# Refining a helical minibinder against FliT

The target is the flagellar protein FliT from Paraburkholderia, or a domain of it: MNANAQMNQAQLVERVYAMTLEIEEAVQLSDWRRASRLTSERSPLLHSIAVGQEPASLELIRRIRALDIARLDAARTAQTELSQEYHAAVAGMNAARQYQSMARY

The starting design is a 73-residue minibinder: PPPPSRKEMILLAIAITLVIYFLATDYLYVFSLFFDDDDDDDDDAEEELSKISRYARAAKAGAKEAQEELDSL

The two are predicted to dock like this:
Amino acid sequence: MNANAQMNQAQLVERVYAMTLEIEEAVQLSDWRRASRLTSERSPLLHSIAVGQEPASLELIRRIRALDIARLDAARTAQTELSQEYHAAVAGMNAARQYQSMARY
Amino acid sequence: PPPPSRKEMILLAIAITLVIYFLATDYLYVFSLFFDDDDDDDDDAEEELSKISRYARAAKAGAKEAQEELDSL
Repeated sequence: MNANAQMNQAQLVERVYAMTLEIEEAVQLSDWRRASRLTSERSPLLHSIAVGQEPASLELIRRIRALDIARLDAARTAQTELSQEYHAAVAGMNAARQYQSMARY
Repeated sequence: PPPPSRKEMILLAIAITLVIYFLATDYLYVFSLFFDDDDDDDDDAEEELSKISRYARAAKAGAKEAQEELDSL
């Protein structure tokens, strides 16, 4: 029984790379909802990549790694900034109580 | 345009956290497949992997807190 699971490795790596470029675009536009959808959809494909890839596929995998690290750094920065904005908004709503927030970030 | 509401900020926080979680866990997986000890700097690779693992754990905890905040709205 053969369904949608069969994809040769070169095609798989190319698809993962194409999705990685889409994630890069979404992050550059600060479209975090699209970025999160794309990363969750890419993950099972990336986990299907086997060892023993052809040299062209290995080059794409190296590019995916570099792009992922850069996007991870950008996302970490965005997370910190959003946390600061959120806590400032909450503090403004609860200023009279002067109450320590249950969450800190 | 008005500033984002608390609900919008929580939803963005969840989205960013999921990006961090998937990128970090996927990086750790790919790293394990395509690194061996061809360098003398195993400590540098281990330190980078430890940092990424901490990112993944922090992202998971933050997503849980953000979801609980969203549910309380």

The site is largely helical, running from target Ile49 and Val51 at one end, past target Leu72 and Trp32, to target Tyr86. The binder's first helix supplies most of the contacts, with a few from its second helix and the connecting loop. Residues belong to the binder unless marked as the target's.

All structures and outcomes here are computed predictions, not measurements. Each variant is built on and compared with the reference, the best design so far, which is initially the starting design.

## Variant 1

The binder with Ala15Gly + Glu69Val is predicted to bind less avidly than the reference. In the first helix, Ala15 rests against target Trp32, which glycine only grazes. In the second, Glu69 hydrogen-bonds to target Tyr86, whereas valine finds no stable partner. Either loss could contribute, as could glycine's tendency to loosen a helix. Neither substitution is kept.

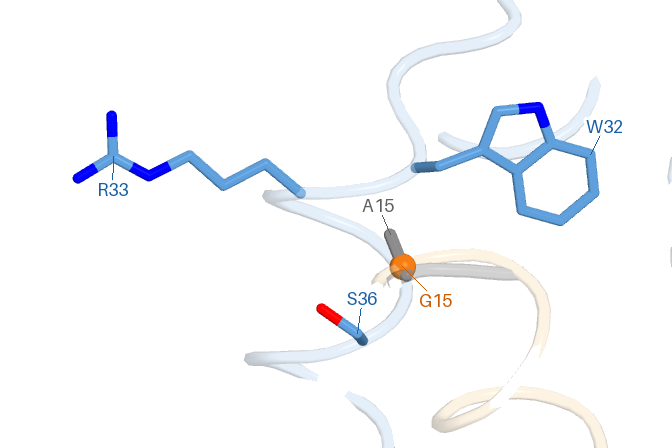
Ala15Gly is shown with the old side chain gray, the new one orange, and target Trp32, Arg33 and Ser36 blue. In every panel, a dashed line is a polar contact in that particular model; the text counts only contacts that most of the models share.

## Variant 2

The Ile10Phe + Tyr29Gln variant shows reduced predicted binding and is set aside. Early in the first helix, Ile10 lies against target Tyr86, a contact that phenylalanine fails to keep. Near the far end, Tyr29 packs against target His47 and hydrogen-bonds to its backbone. Glutamine still touches and bonds to that histidine, but lacks a ring. Poorer packing at either position may be responsible.

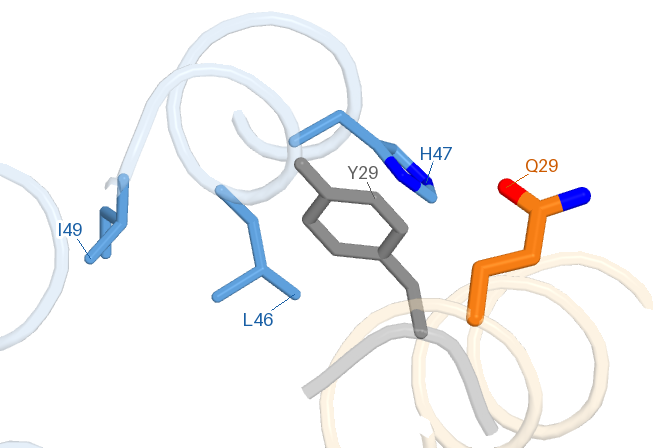
Tyr29Gln is shown with target Leu46, His47 and Ile49.

## Variant 3

If Leu12Met + Tyr29Phe were made, binding would be expected to stay about the same. In the first helix, Met12 settles against target Trp32 and Leu82, which leucine only brushes. Phe29 loses the hydrogen bond but lays its ring against target Leu46 and His47. The effects may be small or may cancel, and the reference stands.

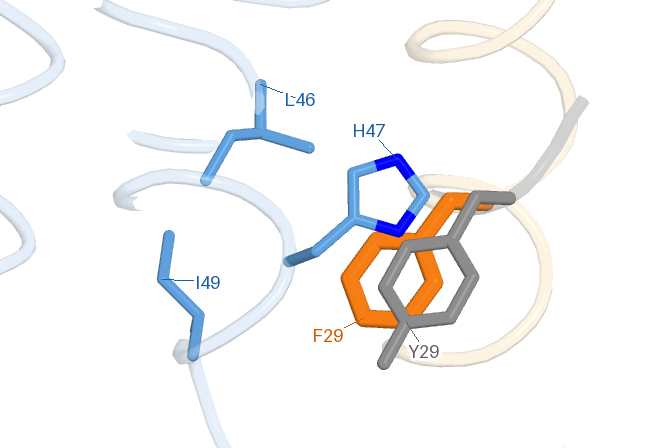
Tyr29Phe is shown with target Leu46, His47 and Ile49.

## Variant 4

The binding prediction for Met9Val + Leu23Tyr is a large loss. Leu23, midway along the first helix, sits among target Thr39, Asp68, Arg71 and Leu72. Tyrosine also reaches target Ile23 and Arg42, but extra contacts can signal crowding, and its rigid ring may be too large here. The shorter Val9 keeps target Leu82 and Tyr86 but loses target Glu85. Both substitutions are discarded.

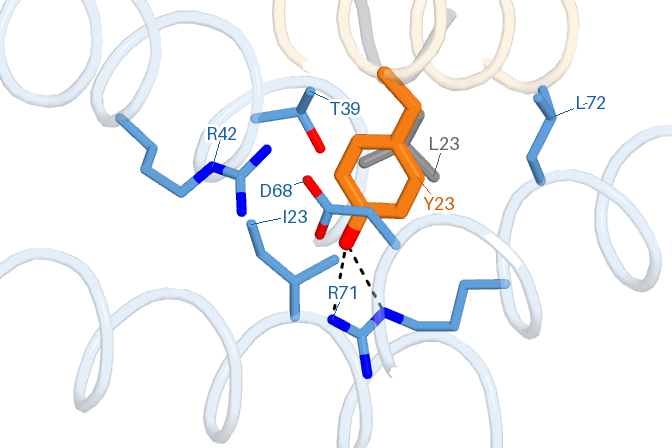
Leu23Tyr is shown with target Ile23, Thr39, Arg42, Asp68, Arg71 and Leu72.

## Variant 5

The binder with Phe34Leu + Tyr55Ile is predicted to bind far more avidly than the reference. At the end of the first helix, Phe34 contacts target Ile49, Leu58 and Ile61, while leucine meets target Ile61, Arg62 and Arg65. In the second helix, Ile55 keeps tyrosine's contact with target Arg76 but gives up target Leu72.

The neighbors adjust too. Tyr29 gains a hydrogen bond to the backbone of target Ile49, Leu33 packs against that residue, and Val30 meets target Arg65 as Phe35 draws away from it. Smaller aliphatic side chains may let the helices seat better, although neither substitution can be credited alone. This variant becomes the reference.

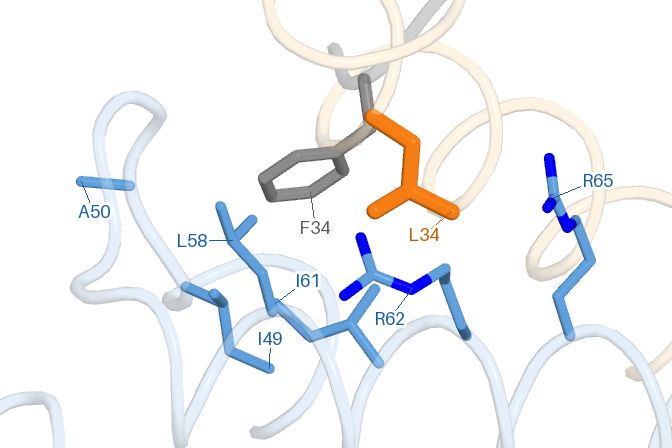
Phe34Leu is shown with target Ile49, Ala50, Leu58, Ile61, Arg62 and Arg65.

## Variant 6

The Tyr29Trp + Lys51Trp variant shows greatly reduced predicted binding and is dropped. Trp29 still packs against target Leu46 and His47, but trades hydrogen bonds to the target backbone at His47 and Ile49 for bonding at target Leu46. In the second helix, Trp51 removes a positive charge near target Arg76, yet scarcely reaches that residue. The cost of accommodating bulky indole rings may outweigh any relief of repulsion.

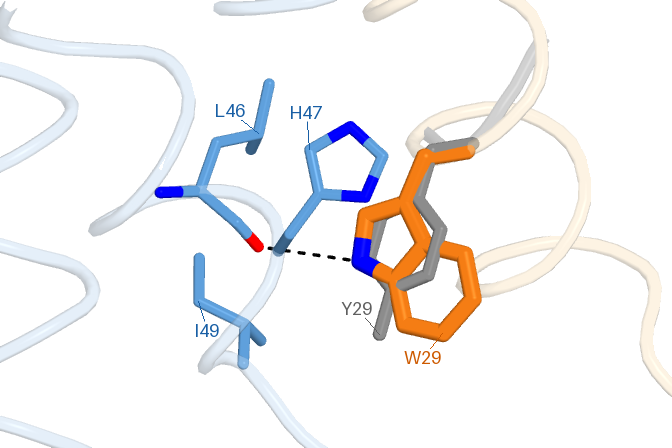
Tyr29Trp is shown with target Leu46, His47 and Ile49.

## Variant 7

If Leu23Met + Glu69Ala were made, binding would be expected to suffer. The unbranched Met23 reaches target Ile23 but loses target Thr39, and Ala69 gives up both packing and hydrogen bonding with target Tyr86. As in variant 1, removing Glu69 accompanies a decline, which suggests that it matters without proving it. The reference is retained.

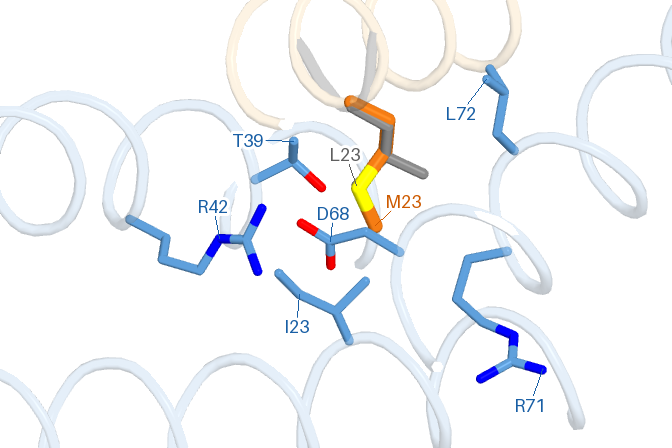
Leu23Met is shown with target Ile23, Thr39, Arg42, Asp68, Arg71 and Leu72.

## Variant 8

The binding prediction for Leu18Glu + Ile55Ser is a large loss. Leu18, in the first helix, only skims target Ser36 and Thr39, and glutamate hydrogen-bonds to that serine. Ser55 replaces packing against target Arg76 with a hydrogen bond. Elsewhere, Leu12 loses its packing against target Trp32 and Leu82. Polar groups must shed water to pair up, so the new bonds may not repay the lost hydrophobic contact. Neither substitution is kept.

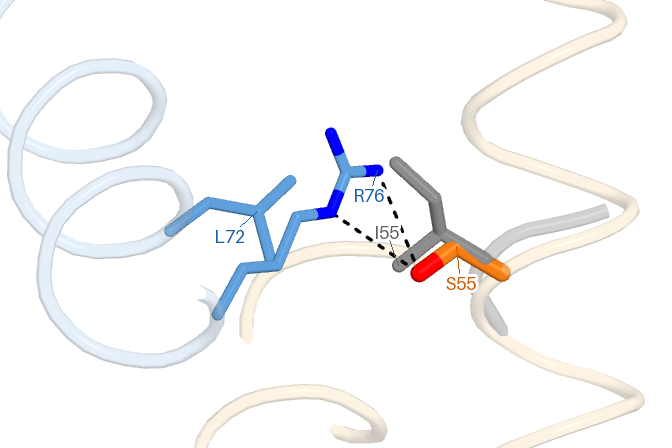
Ile55Ser is shown with target Leu72 and Arg76.

## Variant 9

The binder with Tyr29Phe + Glu48Arg is predicted to bind about as avidly as the reference, which stays in place. Phe29 keeps its packing against target Leu46 and His47 without the hydrogen bonds to the target backbone, suggesting that the hydroxyl contributes little. Position 48, in the second helix, makes no lasting target contact with either charge.

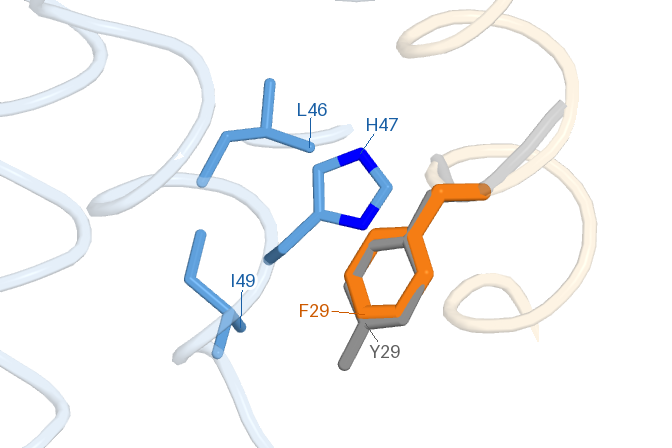
Tyr29Phe appears beside target Leu46, His47 and Ile49.

## Variant 10

The Thr17Tyr + Phe31Thr variant shows improved predicted binding. These first-helix substitutions make opposite trades. Tyr17 packs against target Gln79, where threonine forms a hydrogen bond, while Thr31 hydrogen-bonds to target Arg65, which phenylalanine only grazes. Tyr27 also gains a hydrogen bond to that arginine.

The gain comes even though Asp26 approaches the like-charged target Asp68 and Leu33 loses target Ile61. Hydroxyl partners for the arginine or a broad ring against the glutamine could explain it. Both substitutions enter the reference.

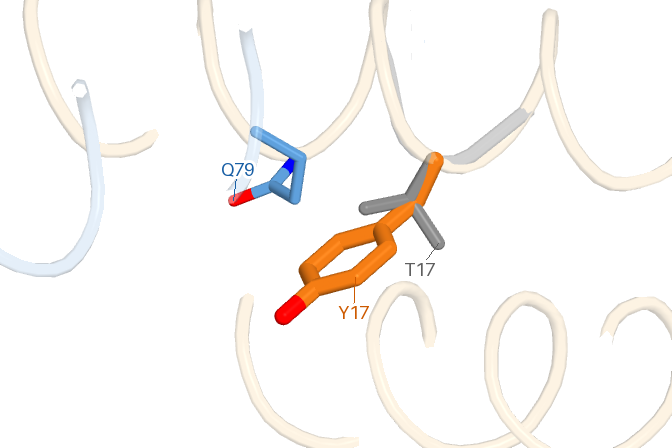
Thr17Tyr is shown with target Gln79.

## Variant 11

If Phe22His + Tyr29Phe were made, predicted binding would be essentially untouched. Phe22, in the first helix, covers target Thr39, Ser40 and Ser43. Histidine loses the last of these, but its polar ring plausibly suits this hydroxyl-rich patch. Phe29 again keeps its packing without hydrogen bonds. The reference stands.

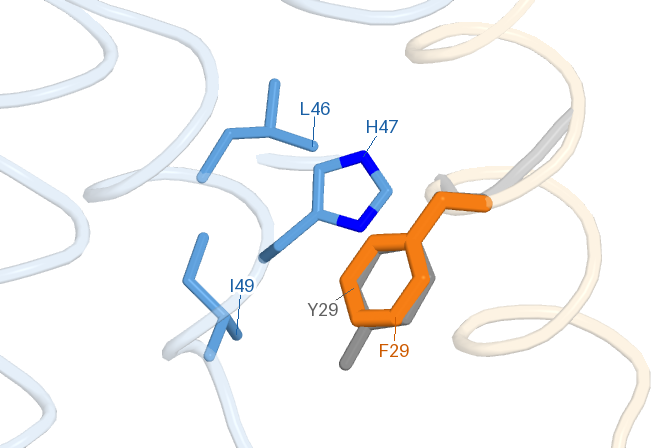
Tyr29Phe is drawn with target Leu46, His47 and Ile49.

## Variant 12

The binding prediction for Tyr29Phe + Asp39Glu is no appreciable change, and neither is adopted. Position 39, in the loop, stays acidic and makes no persistent target contact. The ring at position 29 still rests on target Leu46 and His47.

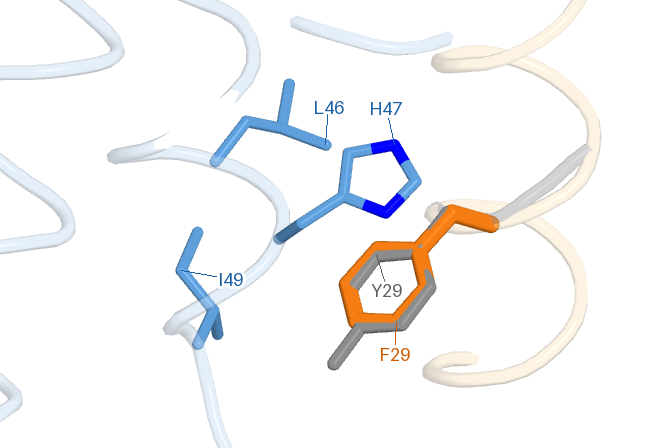
Target Leu46, His47 and Ile49 are shown with Tyr29Phe.

## Variant 13

The binder with Tyr29Phe + Val30Ile is expected to bind about as avidly as the reference. Phe29 packs as before. Next to it, Ile30 keeps valine's contacts with target Leu46 and Arg65 and adds target Ile64, while Asp26 no longer lies close to target Asp68. The contacts do not explain why no gain follows, and the pair is not kept.

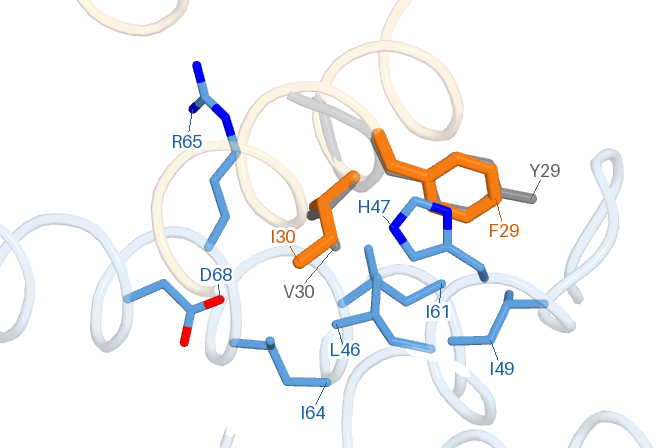
Val30Ile and Tyr29Phe are shown with target Leu46, His47, Ile49, Ile61, Ile64, Arg65 and Asp68.

## Variant 14

The Tyr29Phe + Glu65Ala variant shows essentially unchanged predicted binding. Phe29 preserves the ring contacts, and position 65, in the second helix, has no stable target partner before or after. Met9 loses its contact with target Glu85, apparently at little cost. The reference remains.

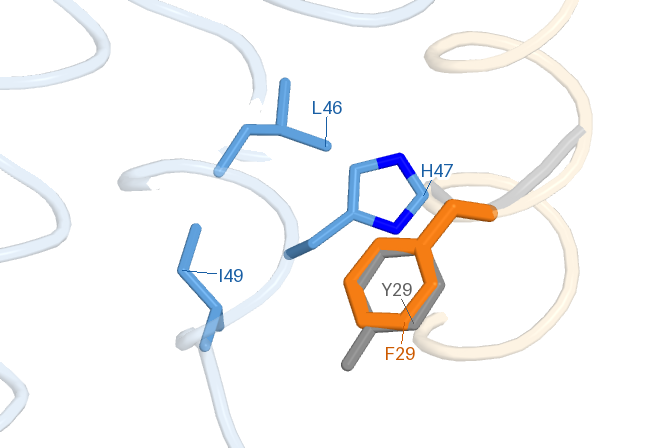
Tyr29Phe appears with target Leu46, His47 and Ile49.

## Variant 15

If Tyr29Phe + Phe35Leu were made, binding would be expected to remain much the same. Phe29 again packs without hydrogen bonding. In the loop, Phe35 only brushes target Arg65, so leucine probably sacrifices little in losing that contact. Neither substitution is carried forward.

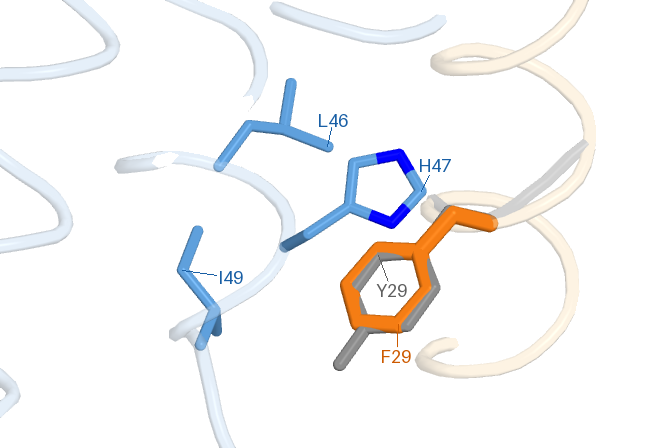
Tyr29Phe is shown beside target Leu46, His47 and Ile49.

## Variant 16

The binding prediction for Phe22His + Ala45Arg is little or no change, so the reference is retained. His22 again holds target Thr39 and Ser40 while losing target Ser43, suggesting that either ring serves. Position 45, in the second helix, has no lasting target contact as alanine or arginine.

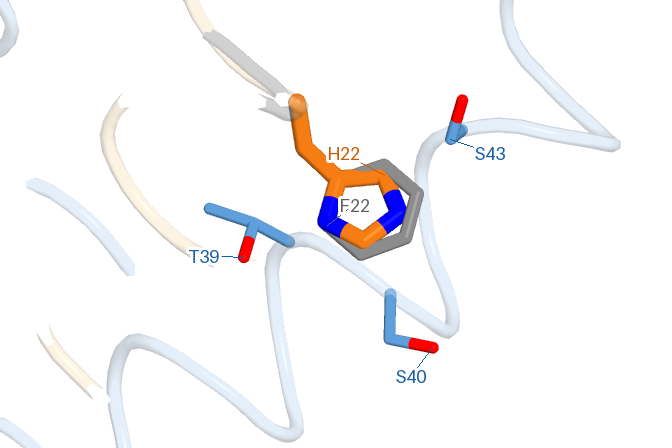
Phe22His is shown with target Thr39, Ser40 and Ser43.

## The final design and the target's preferences

The best design is variant 10, which carries Thr17Tyr + Phe31Thr + Phe34Leu + Tyr55Ile. Its interface is confidently modelled, and its predicted binding is far better than the starting design's.

Its sequence is: PPPPSRKEMILLAIAIYLVIYFLATDYLYVTSLLFDDDDDDDDDAEEELSKISRIARAAKAGAKEAQEELDSL

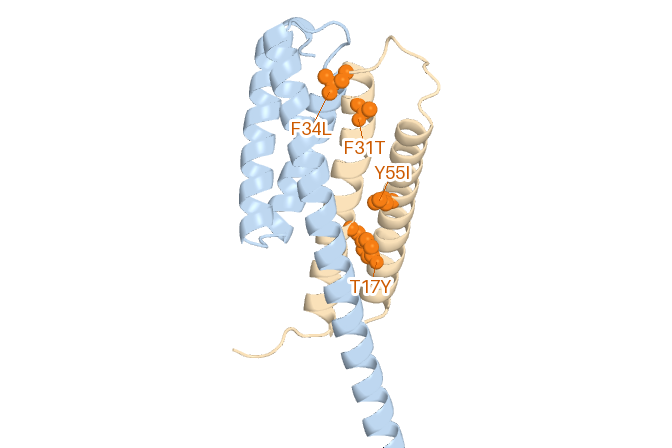
The final complex is shown with the target pale blue, the binder pale orange, and side chains that differ from the start as orange spheres.

The predictions favor a long, largely hydrophobic helical face. Leu12, Ala15, Ile16 and Val19 gather around target Trp32, and Ile20, Leu23 and Ala24 meet target Leu72. Met9, Ile10 and Glu69 engage target Tyr86, while Asp26, never substituted, forms a salt bridge with target Arg42.

Because substitutions come in pairs, preferences at single positions are inferences. The predictions favor medium aliphatic side chains at 34 and 55, tyrosine at 17 together with threonine at 31, and the retention of Leu23. Position 29 accepts tyrosine or phenylalanine, and position 22 phenylalanine or histidine. They disfavor variants that introduce bulkier rings at 23, 29 or 51, put polar groups at 18 and 55, or give up packing against target Trp32 or Tyr86.